The target is the colanic acid biosynthesis acetyltransferase WcaF from Zunongwangia.

Target sequence: MKIASSNTNFNSRVRLEGFNPSKGLSRGASKFKEISWYIIKVVFFLSAIPYPTNFKIFLLRLFGAEVGKNITLKPRVNIHFPWKLKIGNNVWIGEESFLLNFEELTIGNNVCVSQRVFLCGGNHNFKDPTMPYRNGPISLRDGCWVGACCFIGPGVCVGEDTVLTVGSIVTSSVGPNLVYRKGNSDLMRVRWI

Starting minibinder: HDDDDRSDADDSEEEEVIKILLRAILKAFRRGGGSSGSLFQDVLSALSDNPKLRQAFLRALKE

Folding the sequences together gives this model.
Amino acid sequence: MKIASSNTNFNSRVRLEGFNPSKGLSRGASKFKEISWYIIKVVFFLSAIPYPTNFKIFLLRLFGAEVGKNITLKPRVNIHFPWKLKIGNNVWIGEESFLLNFEELTIGNNVCVSQRVFLCGGNHNFKDPTMPYRNGPISLRDGCWVGACCFIGPGVCVGEDTVLTVGSIVTSSVGPNLVYRKGNSDLMRVRWI
Amino acid sequence: HDDDDRSDADDSEEEEVIKILLRAILKAFRRGGGSSGSLFQDVLSALSDNPKLRQAFLRALKE
Repeated sequence: MKIASSNTNFNSRVRLEGFNPSKGLSRGASKFKEISWYIIKVVFFLSAIPYPTNFKIFLLRLFGAEVGKNITLKPRVNIHFPWKLKIGNNVWIGEESFLLNFEELTIGNNVCVSQRVFLCGGNHNFKDPTMPYRNGPISLRDGCWVGACCFIGPGVCVGEDTVLTVGSIVTSSVGPNLVYRKGNSDLMRVRWI
Repeated sequence: HDDDDRSDADDSEEEEVIKILLRAILKAFRRGGGSSGSLFQDVLSALSDNPKLRQAFLRALKE
């Protein structure tokens, strides 16, 4: 057995100067709109000041988001691309959640997103030395509840009325009417009896 | 007719509203860096001064 002796093999595999940020990511807006959104976001969304939700929803819609009625949007919620965001009715989004929606993020009706949730629509193919984007949409179906500190990866759909318990790491889609336990989809239980 | 022309017109109206908001923010920072708590009041003043911004905001309040 020959151990590849070499830092050389490991180091020669990663070539970040070959990364193309224009491939695999469509930003979906003009530079003016992106820069403007960044300023607005820093001032009104990332502040600890609890600006009125209706004002923040107006700002989201101005920047292209589709947003329903009866929304609660807590302070320090970070939204990456409002023009790729769809939110239904009766939705709660808790403090310090990060909606990194490189691709479409759809939140249905009667959904609760708790505090410090990371909806991560971005990834990289780490097997390719140039680390190209491997992004995907995220869908939270009607009635689901995303527990505090959950991570939801790109391409994931969380089924209707499913609960993701606190701190869950969800990298594959989850069916409806389940209680998903932290880090292992095989430990799911039926939510309603 | 060209969808680009329609998109440009719609973008221009959105850009105008966005520019009004950005100017209100800049004005608040020039007055005292916004630390006096006047930032939101300056944005509200911009709402009263511009019919397009006010109308857009009132539509949002219908929720």

All structures here are computed, and every effect on binding is inferred from them rather than measured.

## Variant 1: L22M and E63Q

There is reason to expect that L22M with E63Q strengthens binding. In the binder's first helix, Met22 keeps leucine's contacts with target Ser36, Ile39 and Ile40 but gives up Phe32. At the binder's tail, Gln63 replaces a salt bridge to target Arg61 with a hydrogen bond. Binder Leu47 also gains target Phe55 and Phe58, which may supply useful nonpolar packing. Neither swap can be credited alone, and both pass into the reference, the best design so far.

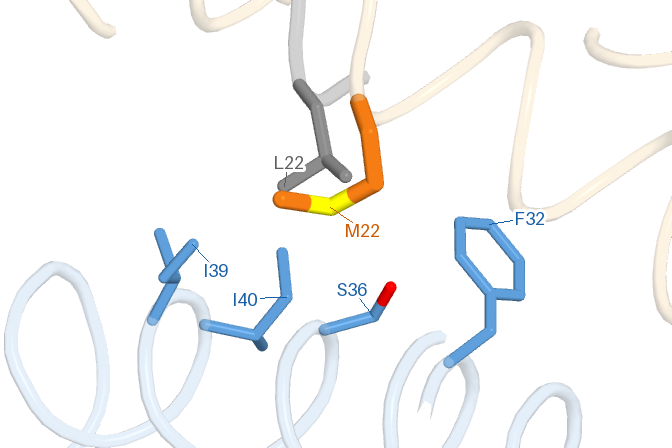
L22M beside target Phe32, Ser36, Ile39 and Ile40, with the old side chain gray, the new one orange and target residues blue. Only one of the repeated predictions is pictured each time, with dashes for its possible hydrogen bonds; the text follows the consensus of the predictions, so the two can differ.

## Variant 2: I18E and L21V

Binding with I18E and L21V is predicted to worsen sharply. In the reference's first helix, Ile18 rests against target Phe32, Leu62 and Phe63, and Leu21 against Ile40. The variant cannot be placed reliably, so its contacts are unknown. Burying a charge among nonpolar groups is costly, and valine has less reach than leucine; either could be responsible.

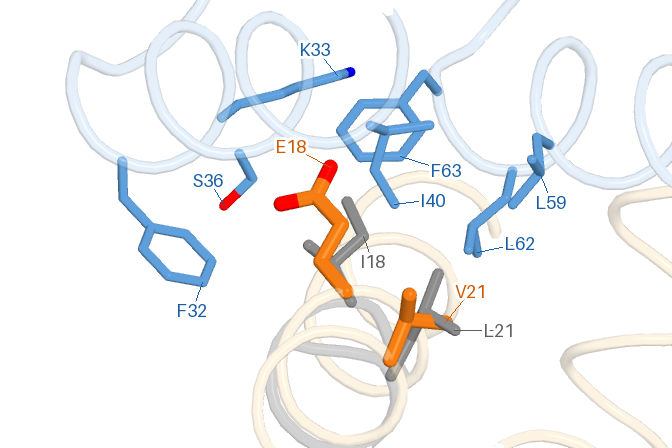
I18E and L21V overlaid on the reference pose, near target Phe32, Ile40, Leu62 and Phe63.

## Variant 3: L53Q and A60G

If L53Q with A60G is tested, it is expected to fall far behind the reference. In the third helix, residue 53 only grazes target Phe58 before and after. Glycine removes Ala60's contact with that ring, and the backbone hydrogen bond moves from target Arg61 to Asn54. Binder Leu21 and Leu47 lose contacts too. Glycine's flexibility may loosen the helix and let the binder shift.

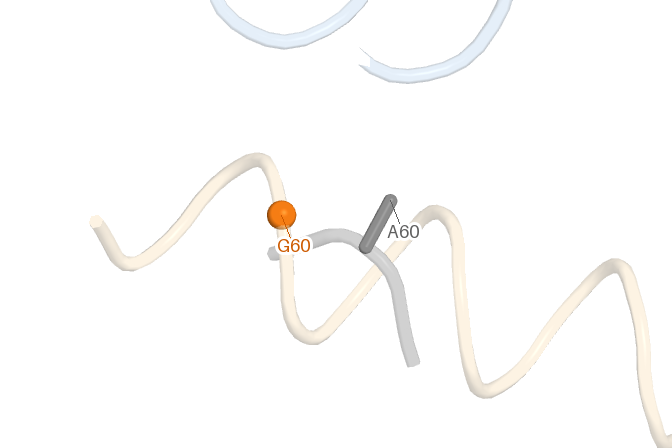
A60G, with the old binder overlaid on the new pose and no target residue close enough to draw.

## Variant 4: I18A and M22R

There is reason to expect that I18A with M22R makes binding much weaker. No dependable complex emerges. Alanine is probably too short to fill Ile18's place among target Phe32, Leu62 and Phe63, while arginine brings a charge to the position facing Ile39 and Ile40.

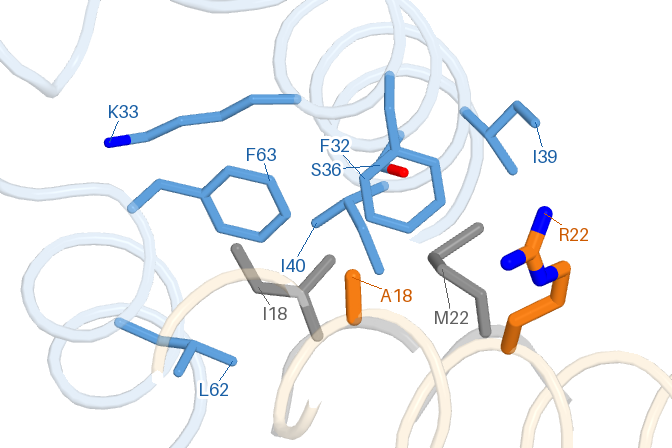
I18A and M22R overlaid on the reference pose, near target Phe32, Ile39, Ile40, Leu62 and Phe63.

## Variant 5: E14R and A60T

Binding with E14R and A60T is predicted to hold. In the first helix, Arg14 abandons glutamate's salt bridge to target Lys33 and lies against Leu62. Thr60 keeps alanine's contacts and adds target Ile57. The salt bridge may be dispensable, or the new packing may offset its loss. The reference is unchanged.

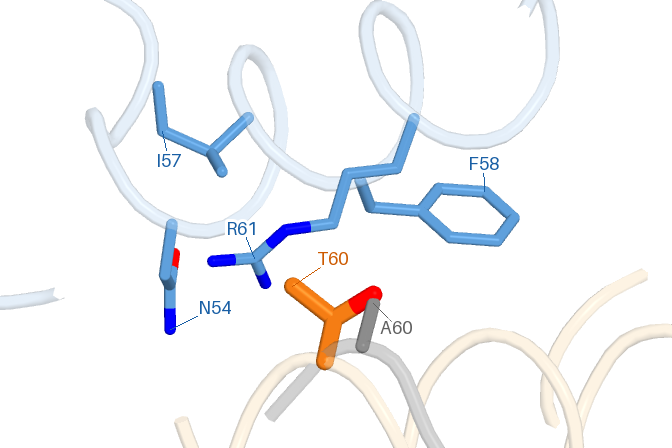
A60T beside target Asn54, Ile57, Phe58 and Arg61.

## Variant 6: M22Y and Q63W

If M22Y with Q63W is tested, it is expected to trail the reference badly. Its position on the target is uncertain. Tyrosine's rigid ring may not fit where flexible Met22 meets target Ser36, Ile39 and Ile40, and tryptophan may be unable to reproduce Gln63's hydrogen bond to target Arg61.

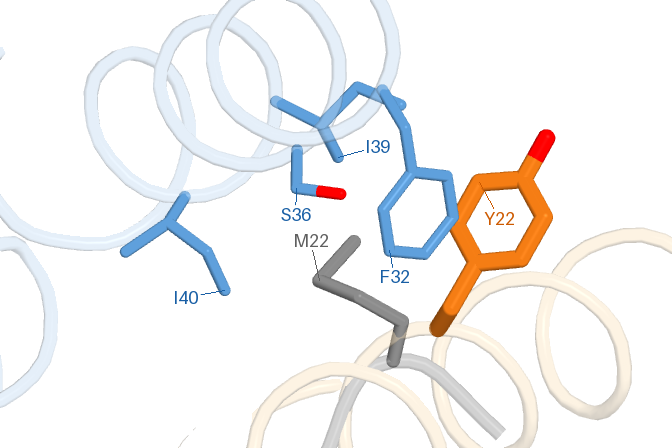
M22Y beside target Phe32, Ser36, Ile39 and Ile40.

## Variant 7: E14K and A56V

There is reason to expect that E14K with A56V weakens binding. Lys14 trades the salt bridge to target Lys33 for contact with Leu62 and a hydrogen bond to the Arg61 backbone. In the third helix, Val56 loses alanine's faint contact with target Phe58. Since a positive charge at 14 was tolerated in variant 5, suspicion leans toward valine, whose branching suits helices poorly.

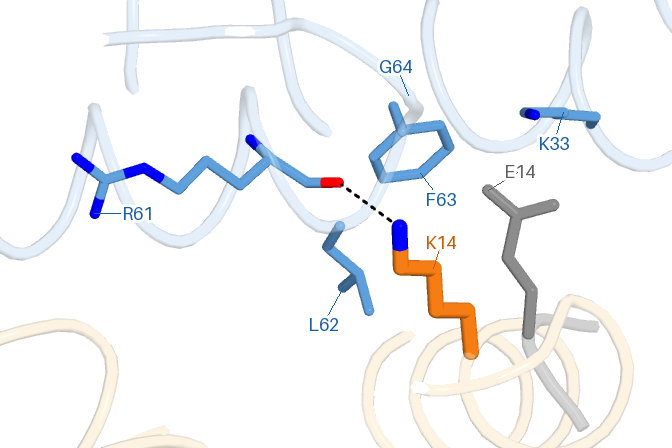
E14K beside target Lys33, Arg61 and Leu62.

## Variant 8: D3E and A56L

Binding with D3E and A56L is predicted to worsen. Binder residue 3 makes no lasting contact in either form, while Leu56 sits more fully against target Phe58 than alanine does. The contacts do not explain the decline, and they show that added packing need not improve a design.

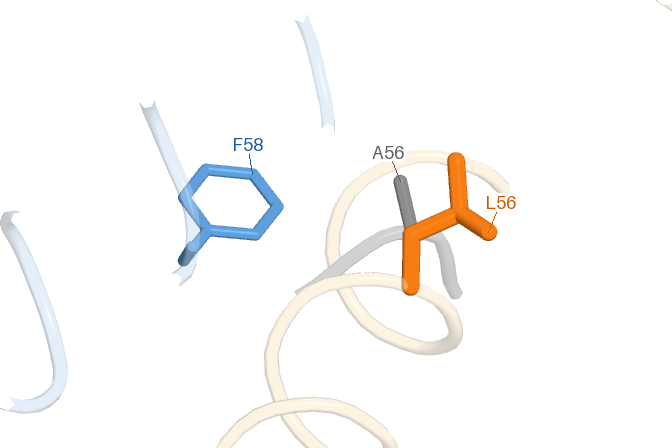
A56L beside target Phe58.

## Variant 9: R6Y and E15I

If R6Y with E15I is tested, it is expected to come out level with the reference. Both lie in the first helix, where residue 6 stays clear of the target. Ile15 keeps glutamate's contact with target Phe32 but cannot hydrogen-bond to Ser30, suggesting that this bond contributes little. Neither swap is kept.

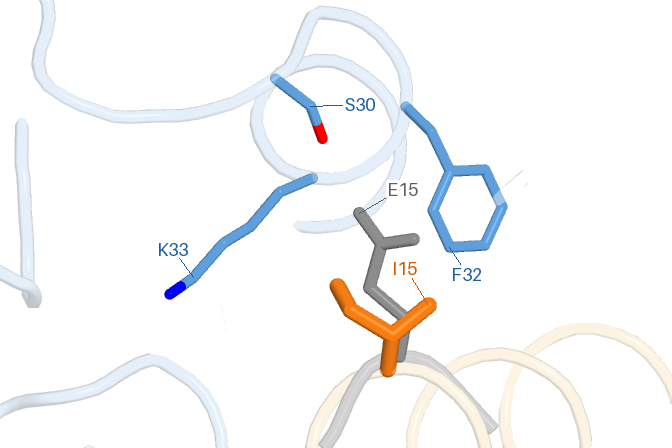
E15I beside target Ser30, Phe32 and Lys33.

## Variant 10: V17W and L39H

There is reason to expect that V17W with L39H greatly weakens binding. The variant finds no convincing placement. In the reference, Val17 touches target Leu62, and second-helix Leu39 brushes target Val43. Tryptophan may crowd the first site, and polar histidine may suit the second poorly.

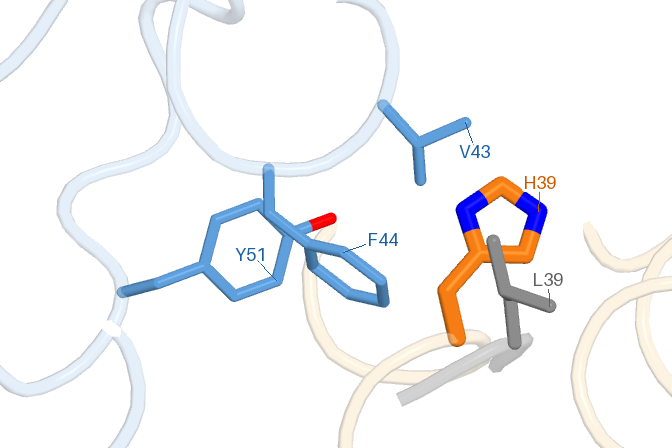
L39H beside target Val43, Phe44 and Tyr51.

## Variant 11: A60L and L61M

Binding with A60L and L61M is predicted to improve greatly. At the end of the third helix, Leu60 keeps alanine's contact with target Phe58 and its backbone hydrogen bond to Arg61, and now also rests against Arg61 and Leu62. Met61 extends leucine's reach from target Asn54 to Ile57 and Phe58.

The longer nonpolar side chains plausibly cover this hydrophobic patch more completely, outweighing the contacts that binder Glu15 and Phe57 give up. Their separate shares are unknown, and both join the reference.

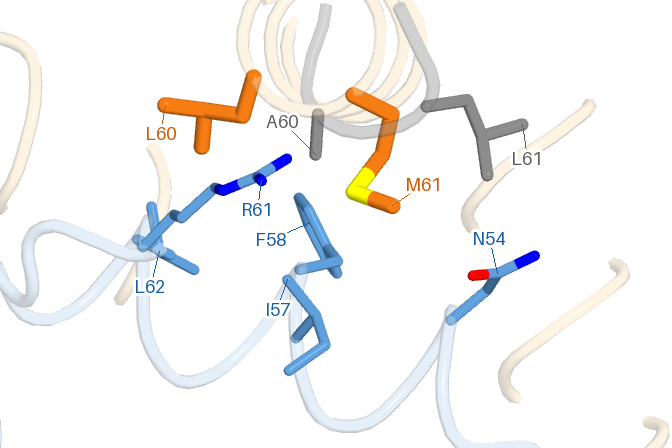
A60L and L61M beside target Asn54, Ile57, Phe58, Arg61 and Leu62.

## Variant 12: S36L and L53V

If S36L with L53V is tested, it is expected to fall behind the new reference. In the second helix, Leu36 leans on target Ile49, which serine only skims; binder residue 53 stays out of contact. Elsewhere the binder loses its polar links to target Lys33 and Ser30, and its Phe29 leaves target Val43. Despite some new packing, this rearrangement may cost more than it returns.

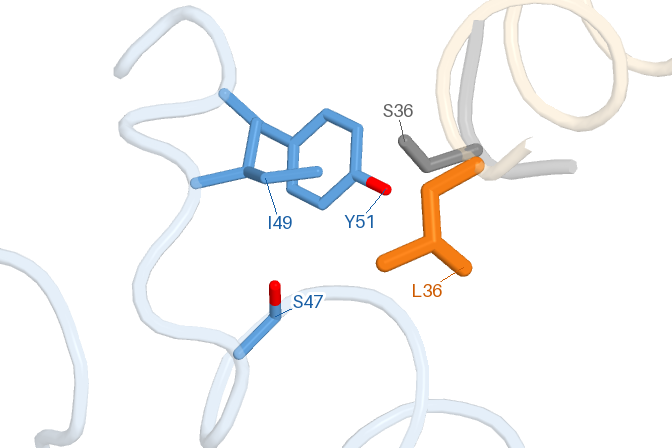
S36L beside target Ser47, Ile49 and Tyr51.

## Variant 13: V17G and R54Y

There is reason to expect that V17G with R54Y makes binding far weaker. Gly17 retains only a trace of valine's contact with target Leu62, and third-helix residue 54 remains off the interface. Binder Leu60 loses its backbone hydrogen bond to target Arg61. Glycine may both leave a gap and destabilize the first helix.

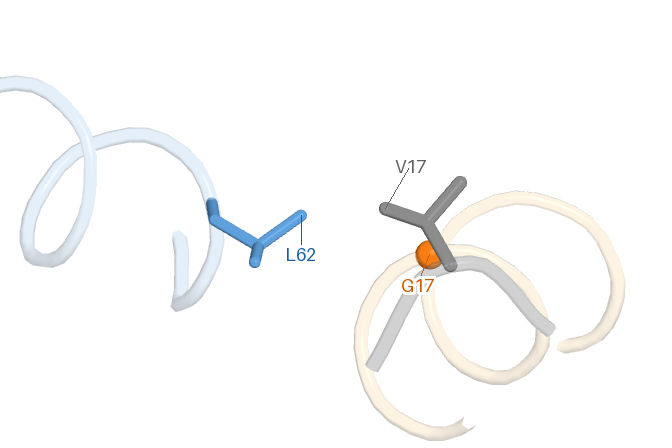
V17G beside target Leu62.

## Variant 14: I18M and I25F

Binding with I18M and I25F is predicted to worsen markedly. Met18 keeps isoleucine's partners and adds target Lys33. Further along the helix, Phe25 presses against target Ile39, Val43 and Phe44, where isoleucine only brushes Ile40 and Phe44. Binder Phe29 loses target Val43, perhaps displaced by the new ring, but the contacts hardly explain so large a drop.

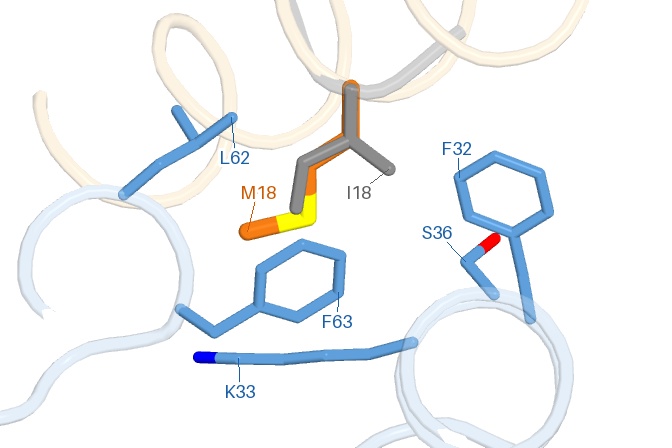
I18M beside target Phe32, Lys33, Leu62 and Phe63.

## Variant 15: S36L and G37P

If S36L with G37P is tested, it is expected to finish far behind the reference. Leu36 now meets target Tyr51 and Phe55, while residue 37 still makes no lasting contact. Binder Phe40 loses target Tyr51 and Pro52, and binder Val43 loses Phe55. The decline exceeds that of the earlier S36L variant, suggesting that proline distorts the second helix.

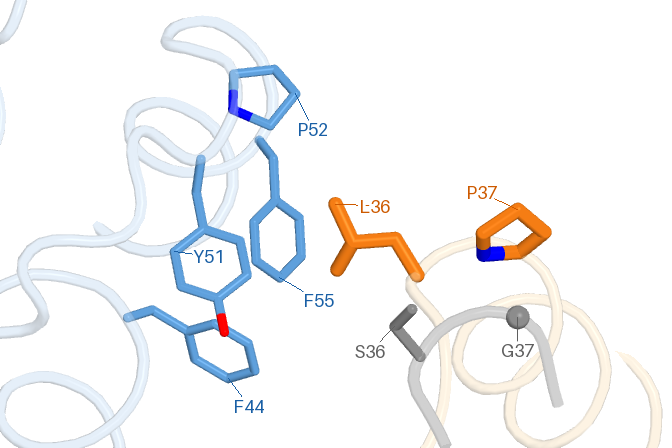
S36L and G37P, with the old binder overlaid on the new pose, near target Phe44, Tyr51, Pro52 and Phe55.

## Variant 16: F29I and A56L

There is reason to expect that F29I with A56L weakens binding severely. In the first helix, the shorter Ile29 loses phenylalanine's contact with target Val43. Leu56 grazes target Leu62 instead of Phe58, and binder Leu47 loses target Phe55. Every enlargement of Ala56 has accompanied a decline, so space there may be limited.

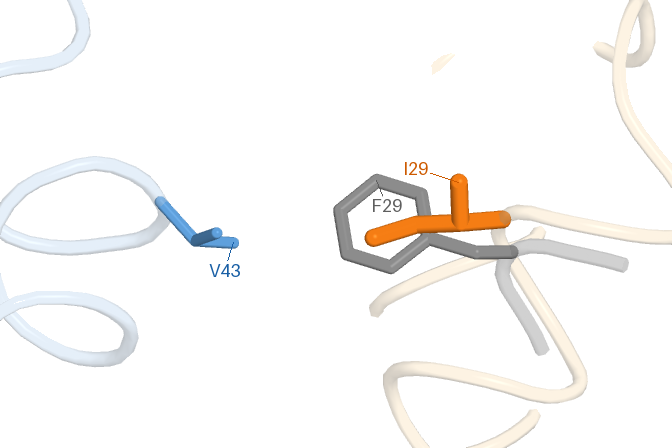
F29I beside target Val43.

## Variant 17: M61D and Q63W

Binding with M61D and Q63W is predicted to worsen steeply. Asp61 gives up methionine's contacts with target Asn54, Ile57 and Phe58 and merely brushes Arg61. Trp63 lies against target Asn54 and Ile57, away from glutamine's partners Arg61 and Lys69. A short, charged side chain probably suits this nonpolar patch poorly, and the tryptophan evidently fails to compensate.

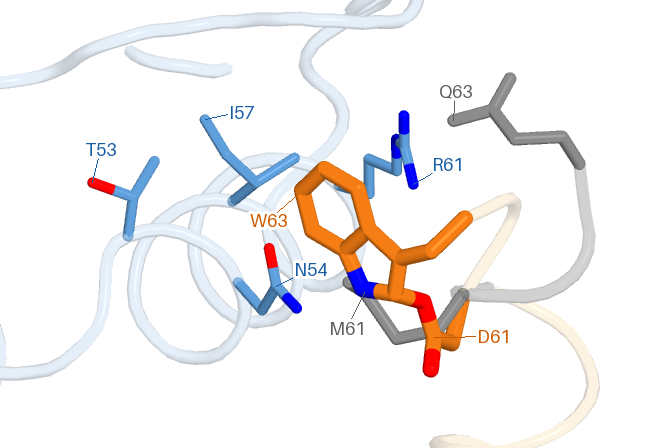
M61D and Q63W, with the old binder overlaid on the new pose, near target Thr53, Asn54, Ile57 and Arg61.

## The final design

Variant 11 is the best overall, carrying L22M, E63Q, A60L and L61M. Its modelled interface is confident, and its predicted binding is far stronger than the starting design's.

Final sequence: HDDDDRSDADDSEEEEVIKILMRAILKAFRRGGGSSGSLFQDVLSALSDNPKLRQAFLRLMKQ

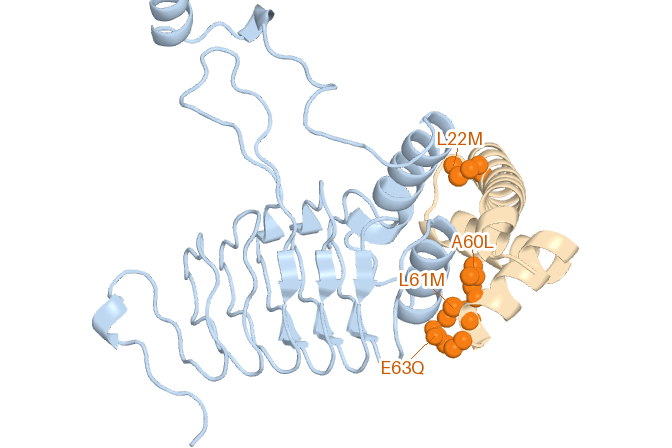
The final complex, with the target pale blue, the binder pale orange and side chains that differ from the start as orange spheres.

## What the target wants

The predictions favor a largely nonpolar interface shared across the binder's helices. The first uses medium-sized hydrophobic side chains: Val17 and Ile18 against the target's Phe32, Leu62 and Phe63 patch, and Leu21 and Met22 around target Ile40. Its longer Phe29 reaches target Val43. In the second, Phe40, Val43 and Leu47 cover the target's Tyr51, Pro52, Phe55 and Phe58. In the third, Phe57 meets target Phe58, and the clearest gain comes from Leu60 with Met61 around that same ring. Glutamine is acceptable at 63, and the polar contacts of Glu14 and Glu15 appear replaceable.

Because swaps come in pairs, the cautions are inferences. The predictions disfavor charge at binder positions 18, 22 and 61, glycine at 17 and 60, proline at 37, and large rings at 17, 22, 25 and 63. They also favor keeping positions 36 and 56 small, even when a larger side chain would touch more of the target.